# Designing a minibinder against an archaeal glutaredoxin domain-containing protein

Target sequence: MIEIYGKSNCGYCDKSVNLAKKYKLKYEYKDATDLDTYSELLEKIGTVPTVPQIFWNGNHIGGYESFVTEIENTREYGQDGF

Starting binder sequence: SLPGESKKARLRRMMRIFSRALVQHYPDFQPPPGAEEEEEEEIEEAEMEEFNQNAFRRLQQLPQ

Predicted complex (target, then binder):
């Protein structure tokens, strides 16, 4: 389960959503311009320096580049299979 | 939000979260009175909403 905290007019936020769709990953997009959503994010990570902020199965992995890296690692592991 | 949490309790909890973040970025910032759940000071819901909206705007203006 992927959680993407982002906002409109955010290129990397759009890229992150499209990346989740490309790999058919289950995801939820959360709007960080919403006060309740922003406070939730702030409570989880202490500061919100940029968007997007991405969580994979509840683990904070970072922004778009971290998401790309995590997918590559997961695909390499899962694609090797054995 | 927490299960069974009233709107006023949620706003007060949000105030604590935003106050902590503002202290981190503005060393001279002093949290508003009544931000703690056990404080005796009475704060209107509208005042808490205004604080939270203002705090949100200030944090959004930090360099990224």
């Amino acid at each position: 389960m992927i959680e993407i905290y982002g906002k409109s007019n955010c290129g990397y936020c759009d890229k992150s959503v499209n990346l989740a769709k490309k790999y058919k990953l289950k995801y939820e997009y959360k709007d960080a311009t919403d006060l309740d959503t922003y406070s939730e994010l702030l409570e989880k990570i202490g500061t919100v320096p940029t968007v997007p902020q991405i969580f994979w199965n509840g683990n904070h992995i970072g922004g778009y580049e971290s998401f790309v890296t995590e997918i590559e690692n997961t695909r390499e592991y899962g694609q090797d299979g054995f | 939000s927490l299960p069974g949490e009233s709107k006023k309790a949620r706003l007060r909890r949000m105030m604590r979260i935003f106050s902590r973040a503002l202290v981190q970025h503005y060393p001279d910032f002093q949290p508003p009175p009544g931000a703690e759940e056990e404080e005796e000071e009475e704060i209107e819901e509208a005042e808490m909403e205004e604080f939270n909206q203002n705090a949100f705007r200030r944090l959004q203006q930090l360099p990224q």

All structures and binding outcomes here are computed predictions, untested by experiment.

## p.Phe18Asn

Problem: Phe18, in the binder's first helix, rests against target Leu35, Tyr38, Ser39 and Leu42. With the starting design as the baseline, is p.Phe18Asn a gain or a loss for predicted binding?

Solution: Seemingly a loss, so the baseline stays. The mutant cannot be placed reliably on the target. A small polar amide probably covers this largely hydrophobic patch poorly.

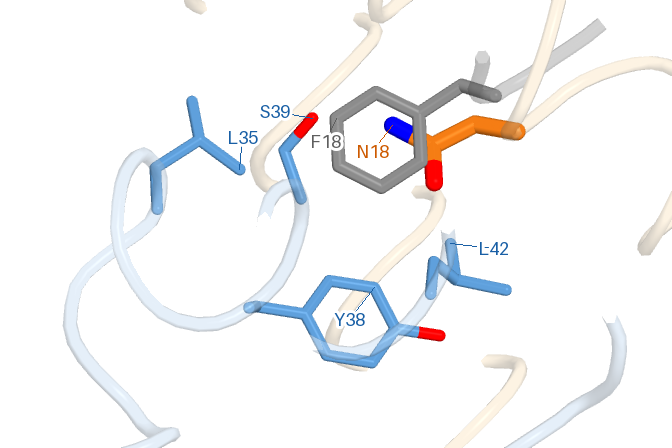
The p.Phe18Asn swap beside target Leu35, Tyr38, Ser39 and Leu42, with the old side chain gray, the new one orange and target residues blue. These views use one predicted model apiece and draw its polar contacts as dashes; the text goes by what most predictions agree on, which may be fewer bonds.

## p.Leu59Gly and p.Gln60Asn

Problem: In the binder's second helix, Leu59 leans on target Tyr38, while Gln60 grazes target Ala32, Thr33 and Tyr38. Would p.Leu59Gly with p.Gln60Asn hurt binding?

Solution: Yes, the pair is predicted to hurt badly and is dropped. No dependable binding arrangement emerges. Glycine removes a hydrophobic side chain and may loosen the helix, though the shorter amide could also contribute.

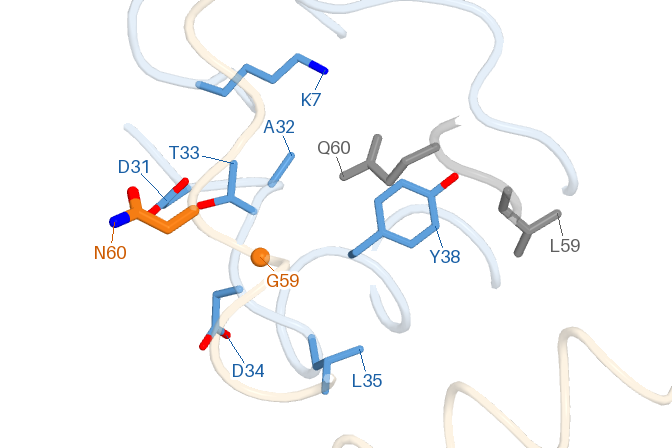
The p.Leu59Gly and p.Gln60Asn swaps, overlaid on the earlier pose near target Ala32, Thr33 and Tyr38.

## p.Pro63Leu

Problem: Pro63, in the binder's tail, has no lasting target contact. How does p.Pro63Leu compare with the baseline in predicted affinity?

Solution: It far outperforms the baseline and replaces it. Leu63 nestles against target Val48, Thr50 and Val51. Binder Gln60 gains a hydrogen bond to the backbone of target Ala32, and the backbones of binder Gln64 and target Pro49 form another. Binder Phe56 reaches target Asp34, while binder Met14 leaves target Asp36. Leucine likely supplies a hydrophobic anchor, and removing proline's rigid ring may let the tail lie along the target loop.

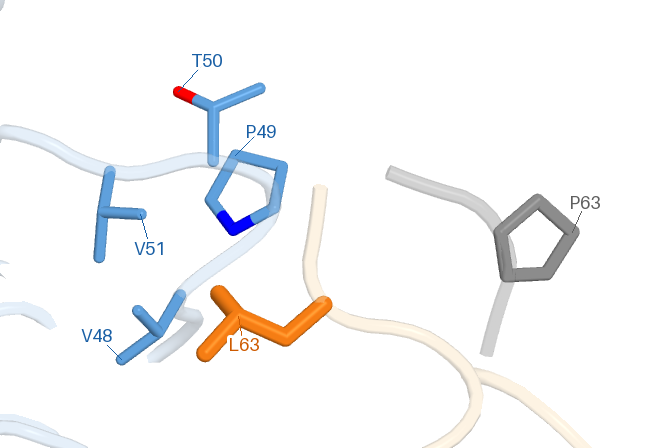
The p.Pro63Leu swap beside target Val48, Pro49, Thr50 and Val51.

## p.Ala21Gly

Problem: Ala21, in the binder's first helix, touches target Leu42. Is p.Ala21Gly a gain or a loss for binding?

Solution: A large predicted loss, so alanine stays. The mutant finds no convincing position on the target. Losing just a methyl group may both remove a snug contact and destabilize the helix.

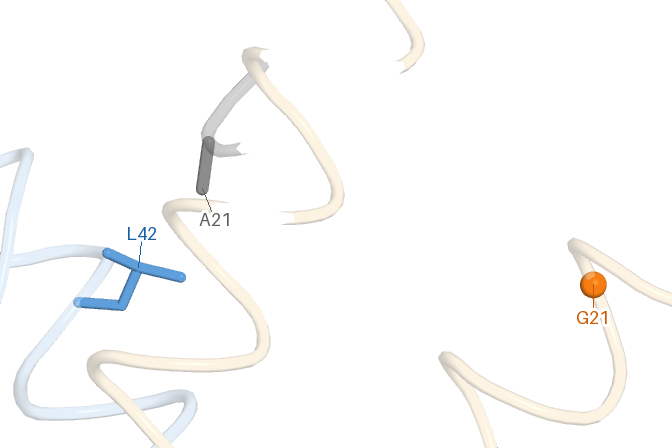
The p.Ala21Gly swap beside target Leu42.

## p.Ser1Met, p.Ile17Leu and p.Gln64Arg

Problem: Binder Ser1 brushes target Glu40, and first-helix Ile17 sits against target Leu42 and Glu43. Binder Gln64 hydrogen-bonds, backbone to backbone, with target Pro49 and Val51. Would p.Ser1Met, p.Ile17Leu and p.Gln64Arg hurt binding?

Solution: Yes, they are predicted to hurt, and none is kept. Met1 has no stable contact, Leu17 retains only target Glu43, and binder Gln53 loses target Leu35. Arg64 preserves the backbone bonds and adds contact with target Thr50. Leucine's different branching may fit less well, but no swap is isolated.

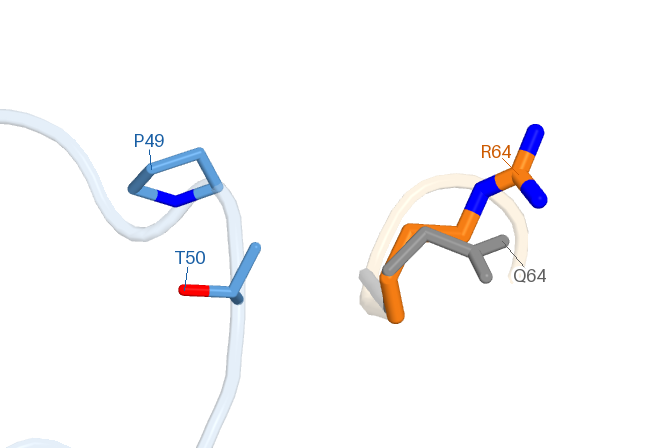
The p.Gln64Arg swap beside target Pro49 and Thr50.

## p.Met14Lys, p.Gln53Phe and p.Gln64Ile

Problem: The binder's first-helix Met14 contacts target Leu35 and Ser39, its second-helix Gln53 contacts target Leu35, and its Gln64 bonds to the target loop's backbone. How does a mutant with p.Met14Lys, p.Gln53Phe and p.Gln64Ile compare in predicted affinity?

Solution: It falls far short of the baseline, which stands. The binder shifts: Lys14 forms a salt bridge with target Asp36, Phe53 only skims target Leu35, and Ile64 loses the backbone bonds. The new charge pair apparently cannot offset the disruption elsewhere.

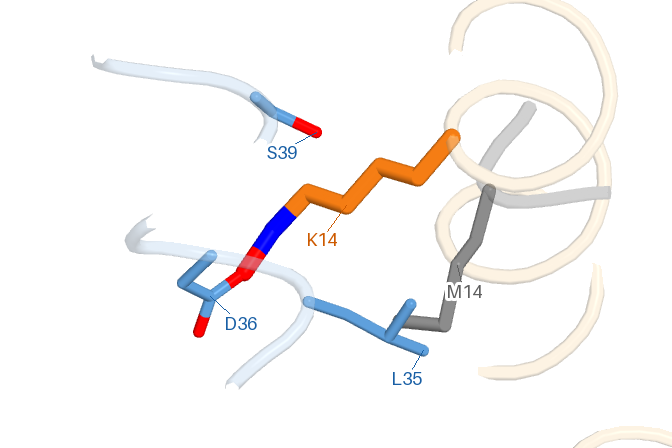
The p.Met14Lys swap beside target Leu35, Asp36 and Ser39.

## p.Arg13Ala and p.Phe18Met

Problem: In the binder's first helix, Arg13 forms a salt bridge with target Glu43, and Phe18 covers target Tyr38, Ser39 and Leu42. Is p.Arg13Ala with p.Phe18Met a gain or a loss for predicted binding?

Solution: Seemingly a heavy loss, and both are discarded. Ala13 makes no lasting contact, and Met18 only brushes its patch. Binder Gln53 loses target Leu35, and binder Gln64 loses its bond to target Pro49. The missing charge pair and looser packing could both matter.

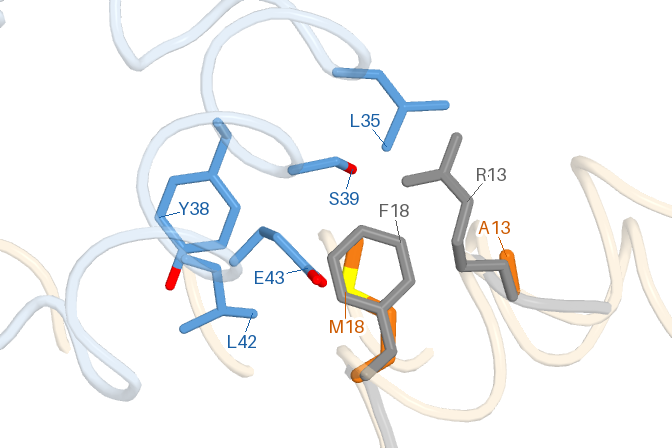
The p.Arg13Ala and p.Phe18Met swaps near target Tyr38, Ser39, Leu42 and Glu43.

## p.Phe18Met, p.Leu62Phe and p.Leu63Ala

Problem: Binder Phe18 covers the patch around target Tyr38. Leu62, ending the binder's second helix, grazes target Pro49, and neighboring Leu63 meets target Val48, Thr50 and Val51. Would p.Phe18Met, p.Leu62Phe and p.Leu63Ala hurt binding?

Solution: Yes, they are predicted to hurt severely, so the baseline holds. The modelled complex is too uncertain to reveal contacts. Trimming the tail's anchor to alanine is a plausible cause, though the other swaps may share responsibility.

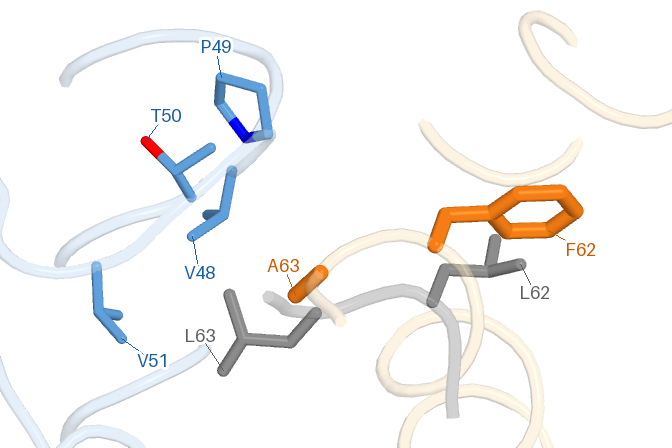
The p.Leu62Phe and p.Leu63Ala swaps near target Val48, Pro49, Thr50 and Val51.

## p.Gln30Lys, p.Glu39Asp and p.Ala46Asp

Problem: The binder's loop residues Gln30 and Glu39 and second-helix Ala46 have no persistent target contacts. How does a mutant with p.Gln30Lys, p.Glu39Asp and p.Ala46Asp compare in predicted affinity?

Solution: It closely matches the baseline and is not adopted. The new residues also stay out of the interface, which probably explains why the altered charges matter little.

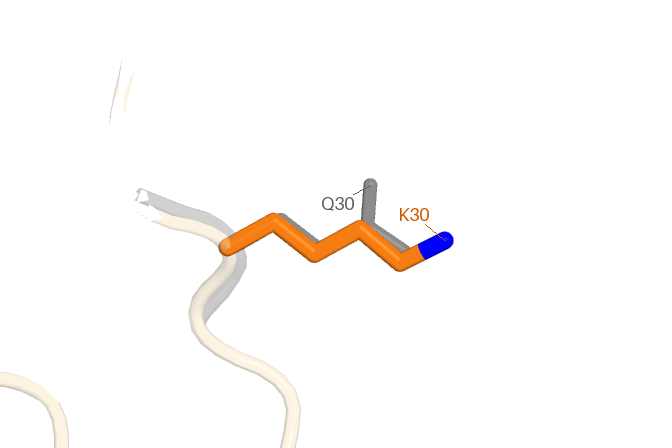
The p.Gln30Lys swap, with no target residue close enough to draw.

## p.Ile17Thr and p.Gln30Val

Problem: Binder Ile17 lies against target Leu42 and Glu43, while binder Gln30 is outside the interface. Is p.Ile17Thr with p.Gln30Val a gain or a loss for binding?

Solution: A predicted gain, and both join the baseline. Thr17 keeps the same partners and Val30 acquires none, so contacts alone do not explain it. Threonine, branched like isoleucine but partly polar, may better suit a spot between hydrophobic and charged neighbors.

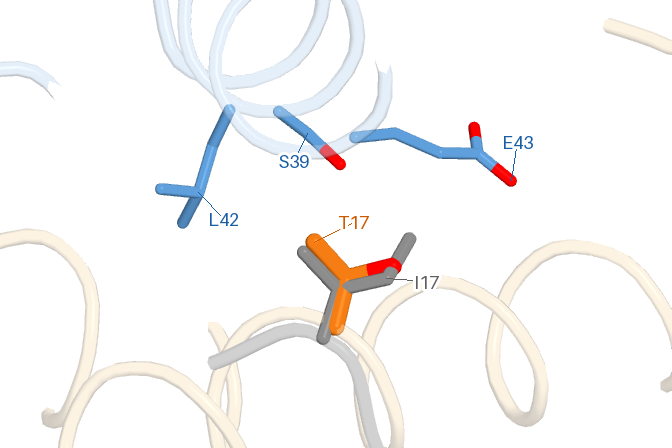
The p.Ile17Thr swap beside target Ser39, Leu42 and Glu43.

## p.Gln60Met

Problem: Binder Gln60 hydrogen-bonds to the backbone of target Ala32. Would p.Gln60Met hurt binding?

Solution: No, little effect is predicted, and glutamine stays. Met60 gives up the hydrogen bond and settles against target Tyr38. The hydrophobic contact seems to repay the lost polar one.

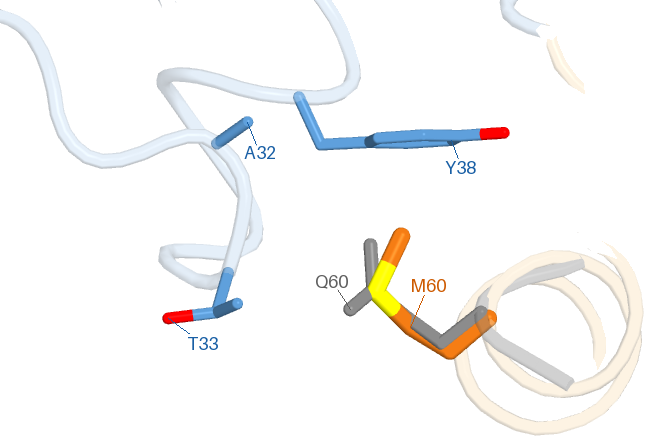
The p.Gln60Met swap beside target Ala32, Thr33 and Tyr38.

## p.Phe18Leu and p.Gln60Met

Problem: Binder Phe18 spans target Tyr38, Ser39 and Leu42, and binder Gln60 bonds to target Ala32. How does p.Phe18Leu with p.Gln60Met compare in predicted affinity?

Solution: It roughly matches the baseline, which remains. Leu18 holds only target Tyr38, Met60 meets target Thr33 and Tyr38, and binder Met14 regains target Asp36. Since p.Gln60Met alone is about neutral, leucine appears to be an adequate substitute for the aromatic ring.

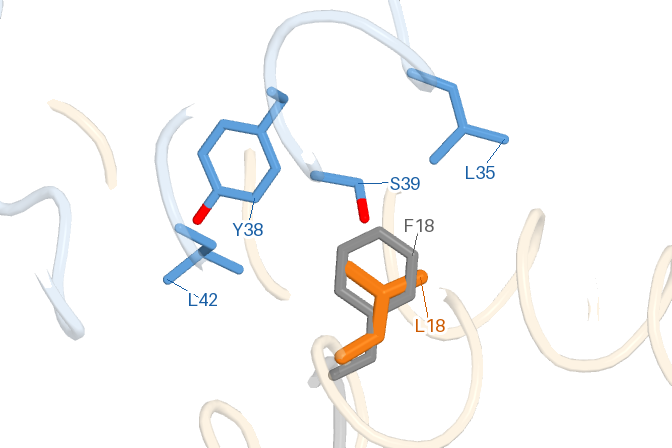
The p.Phe18Leu swap beside target Leu35, Tyr38, Ser39 and Leu42.

## p.Phe18Leu, p.Glu38Gly and p.Leu63Met

Problem: Binder Phe18 contacts target Tyr38, Ser39 and Leu42, binder loop residue Glu38 has no regular partner, and binder Leu63 contacts target Val48, Thr50 and Val51. Are p.Phe18Leu, p.Glu38Gly and p.Leu63Met a gain or a loss for predicted binding?

Solution: Seemingly a gain, and all three are carried forward. Met63 keeps leucine's partners and also reaches target Ala32 and Tyr38. Leu18 rests on target Tyr38, while Gly38 remains uninvolved. Binder Met14 picks up target Asp36, and binder Thr17 now hydrogen-bonds to target Glu43. Methionine's longer, flexible chain may help by bridging the target's loop and helix, although it is not tested alone.

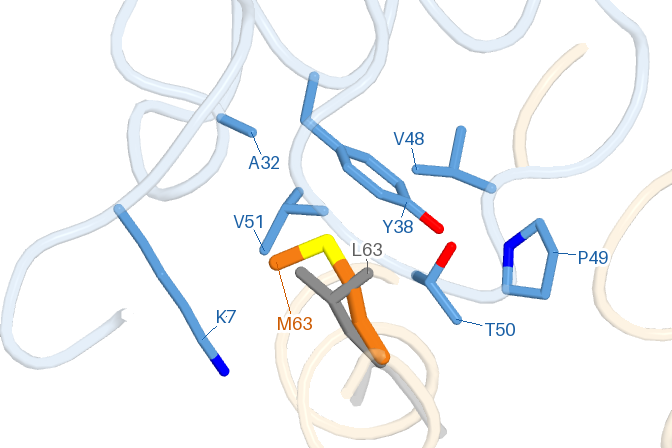
The p.Leu63Met swap among target Ala32, Tyr38, Val48, Thr50 and Val51.

## p.Ala21Leu, p.Phe56Tyr and p.Leu59Ile

Problem: Binder Ala21 touches target Leu42. In the second helix, binder Phe56 lies across target Thr33, Asp34, Leu35 and Tyr38, the last also touched by binder Leu59. Would p.Ala21Leu, p.Phe56Tyr and p.Leu59Ile hurt binding?

Solution: Yes, they are expected to hurt greatly and are set aside. No trustworthy placement results. Extra bulk, an added hydroxyl or altered branching could each crowd a closely fitted surface, and their effects cannot be separated.

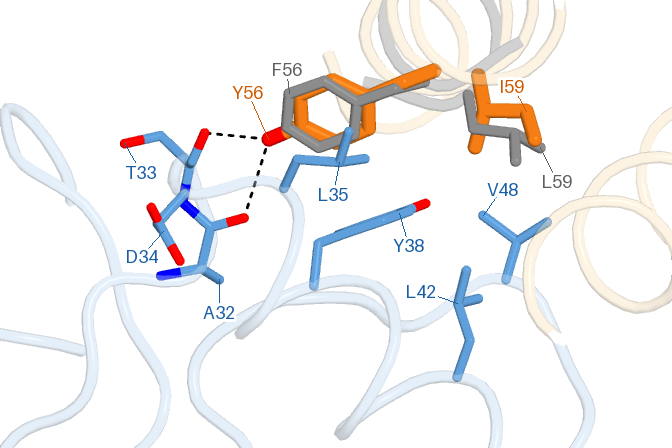
The p.Phe56Tyr and p.Leu59Ile swaps near target Thr33, Asp34, Leu35 and Tyr38.

## p.Ser1Arg and p.Arg13Thr

Problem: Binder Ser1 now makes a backbone hydrogen bond to target Glu40, and binder Arg13 lies against target Glu43 in a salt bridge. How does p.Ser1Arg with p.Arg13Thr compare in predicted affinity?

Solution: It falls far below the baseline and is dropped. Arg1 finds no lasting partner, and Thr13 scarcely reaches target Glu43. Net charge is unchanged, which suggests that a positive charge needs to be held near its partner to help.

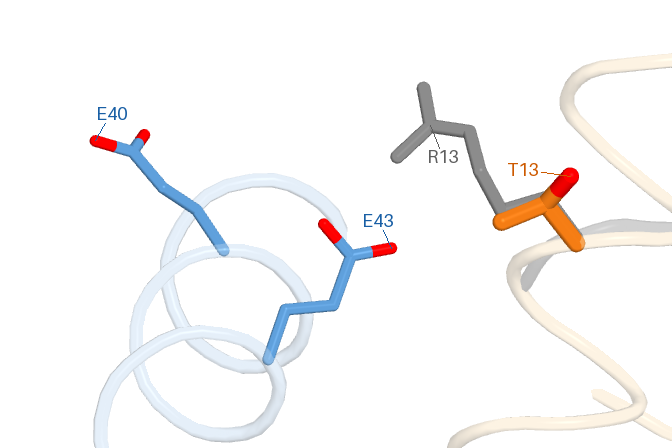
The p.Arg13Thr swap beside target Glu40 and Glu43.

## p.Leu18Phe and p.Leu59Glu

Problem: Binder Leu18 and Leu59 press on target Tyr38 from separate helices. Is p.Leu18Phe with p.Leu59Glu a gain or a loss for binding?

Solution: A large predicted loss, so both leucines stay. The binder moves, leaving Phe18 without a stable contact and Glu59 just brushing target Asn57. Binder Thr17 loses its bond to target Glu43, and binder Met63 leaves target Ala32. Earlier baselines accommodate Phe18, so the likelier cause is glutamate bringing charge into a hydrophobic contact.

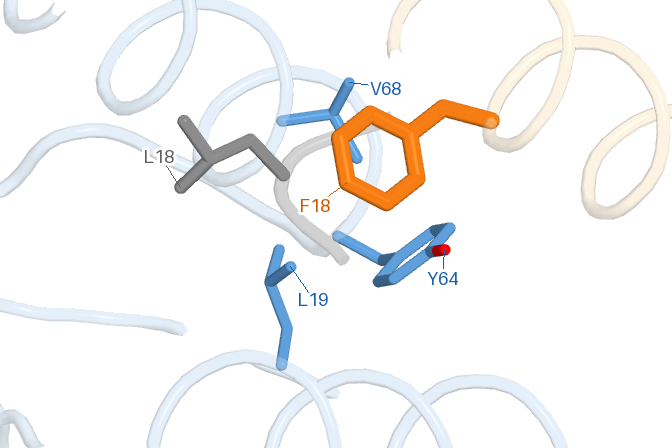
The p.Leu18Phe swap, with the old binder laid onto the new pose near target Leu19, Tyr64 and Val68.

## p.Thr17Val, p.Phe56Met and p.Leu59Val

Problem: Binder Thr17 touches target Leu42 and hydrogen-bonds to target Glu43. Binder Phe56 covers target Thr33 through Leu35 and shares target Tyr38 with binder Leu59. Would p.Thr17Val, p.Phe56Met and p.Leu59Val hurt binding?

Solution: Yes, a steep decline is predicted, and the baseline is retained. The mutant's position on the target is unresolved. Losing a hydroxyl, a broad ring and some of leucine's reach may undermine the contacts of both helices.

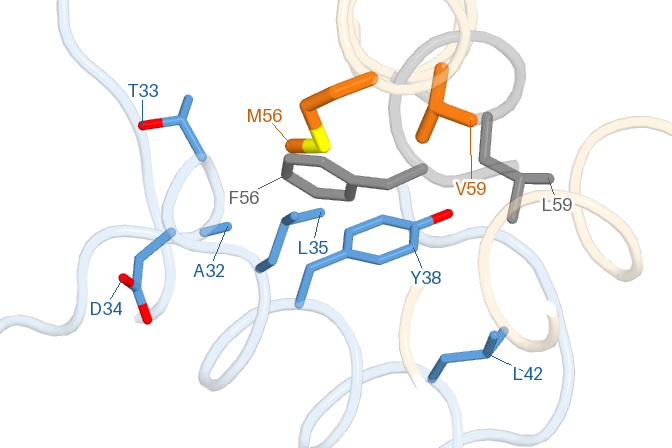
The p.Phe56Met and p.Leu59Val swaps near target Thr33, Asp34, Leu35 and Tyr38.

## What the predictions favor

The best design carries p.Thr17 in place of Ile17, together with p.Phe18Leu, p.Gln30Val, p.Glu38Gly and p.Pro63Met. It is predicted to bind far better than the start, with a confidently modelled interface.

Final binder sequence: SLPGESKKARLRRMMRTLSRALVQHYPDFVPPPGAEEGEEEEIEEAEMEEFNQNAFRRLQQLMQ

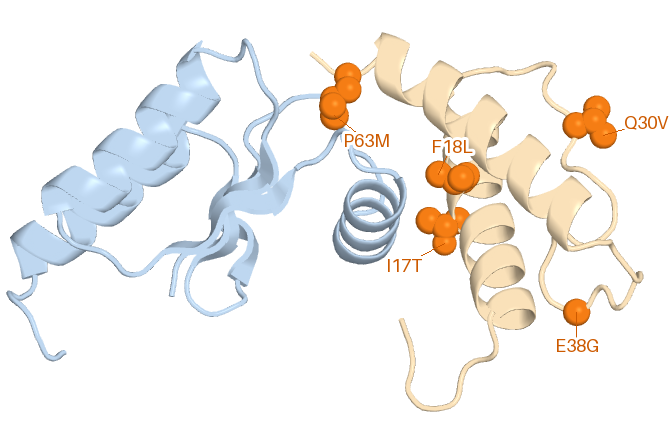
The final complex, with the target pale blue, the binder pale orange and side chains that differ from the start as orange spheres.

The predictions favor a hydrophobic cluster around target Tyr38, built from binder Leu18, Phe56, Leu59 and Met63. Position 18 accepts leucine or phenylalanine. The clearest single gain comes from replacing proline at 63 with a hydrophobic side chain that reaches target Val48, Thr50 and Val51, beside the backbone bonds of binder Gln64. Binder Met14 and Ala21 extend the packing to target Leu35 and Leu42, respectively.

Along the acidic edge, the favored design pairs binder Arg10 with target Asp36, a pairing no swap tests, and binder Arg13 and Thr17 with target Glu43. Binder position 60 accepts glutamine or methionine, while positions 30, 38, 39 and 46 appear tolerant of change.

The predictions argue against asparagine at binder position 18 and glycine at 21. Less certainly, because these swaps come in combinations, they also discourage shrinking, rebranching or charging Leu59, replacing Phe56 or Arg13, enlarging Ala21, and cutting back the anchor at 63.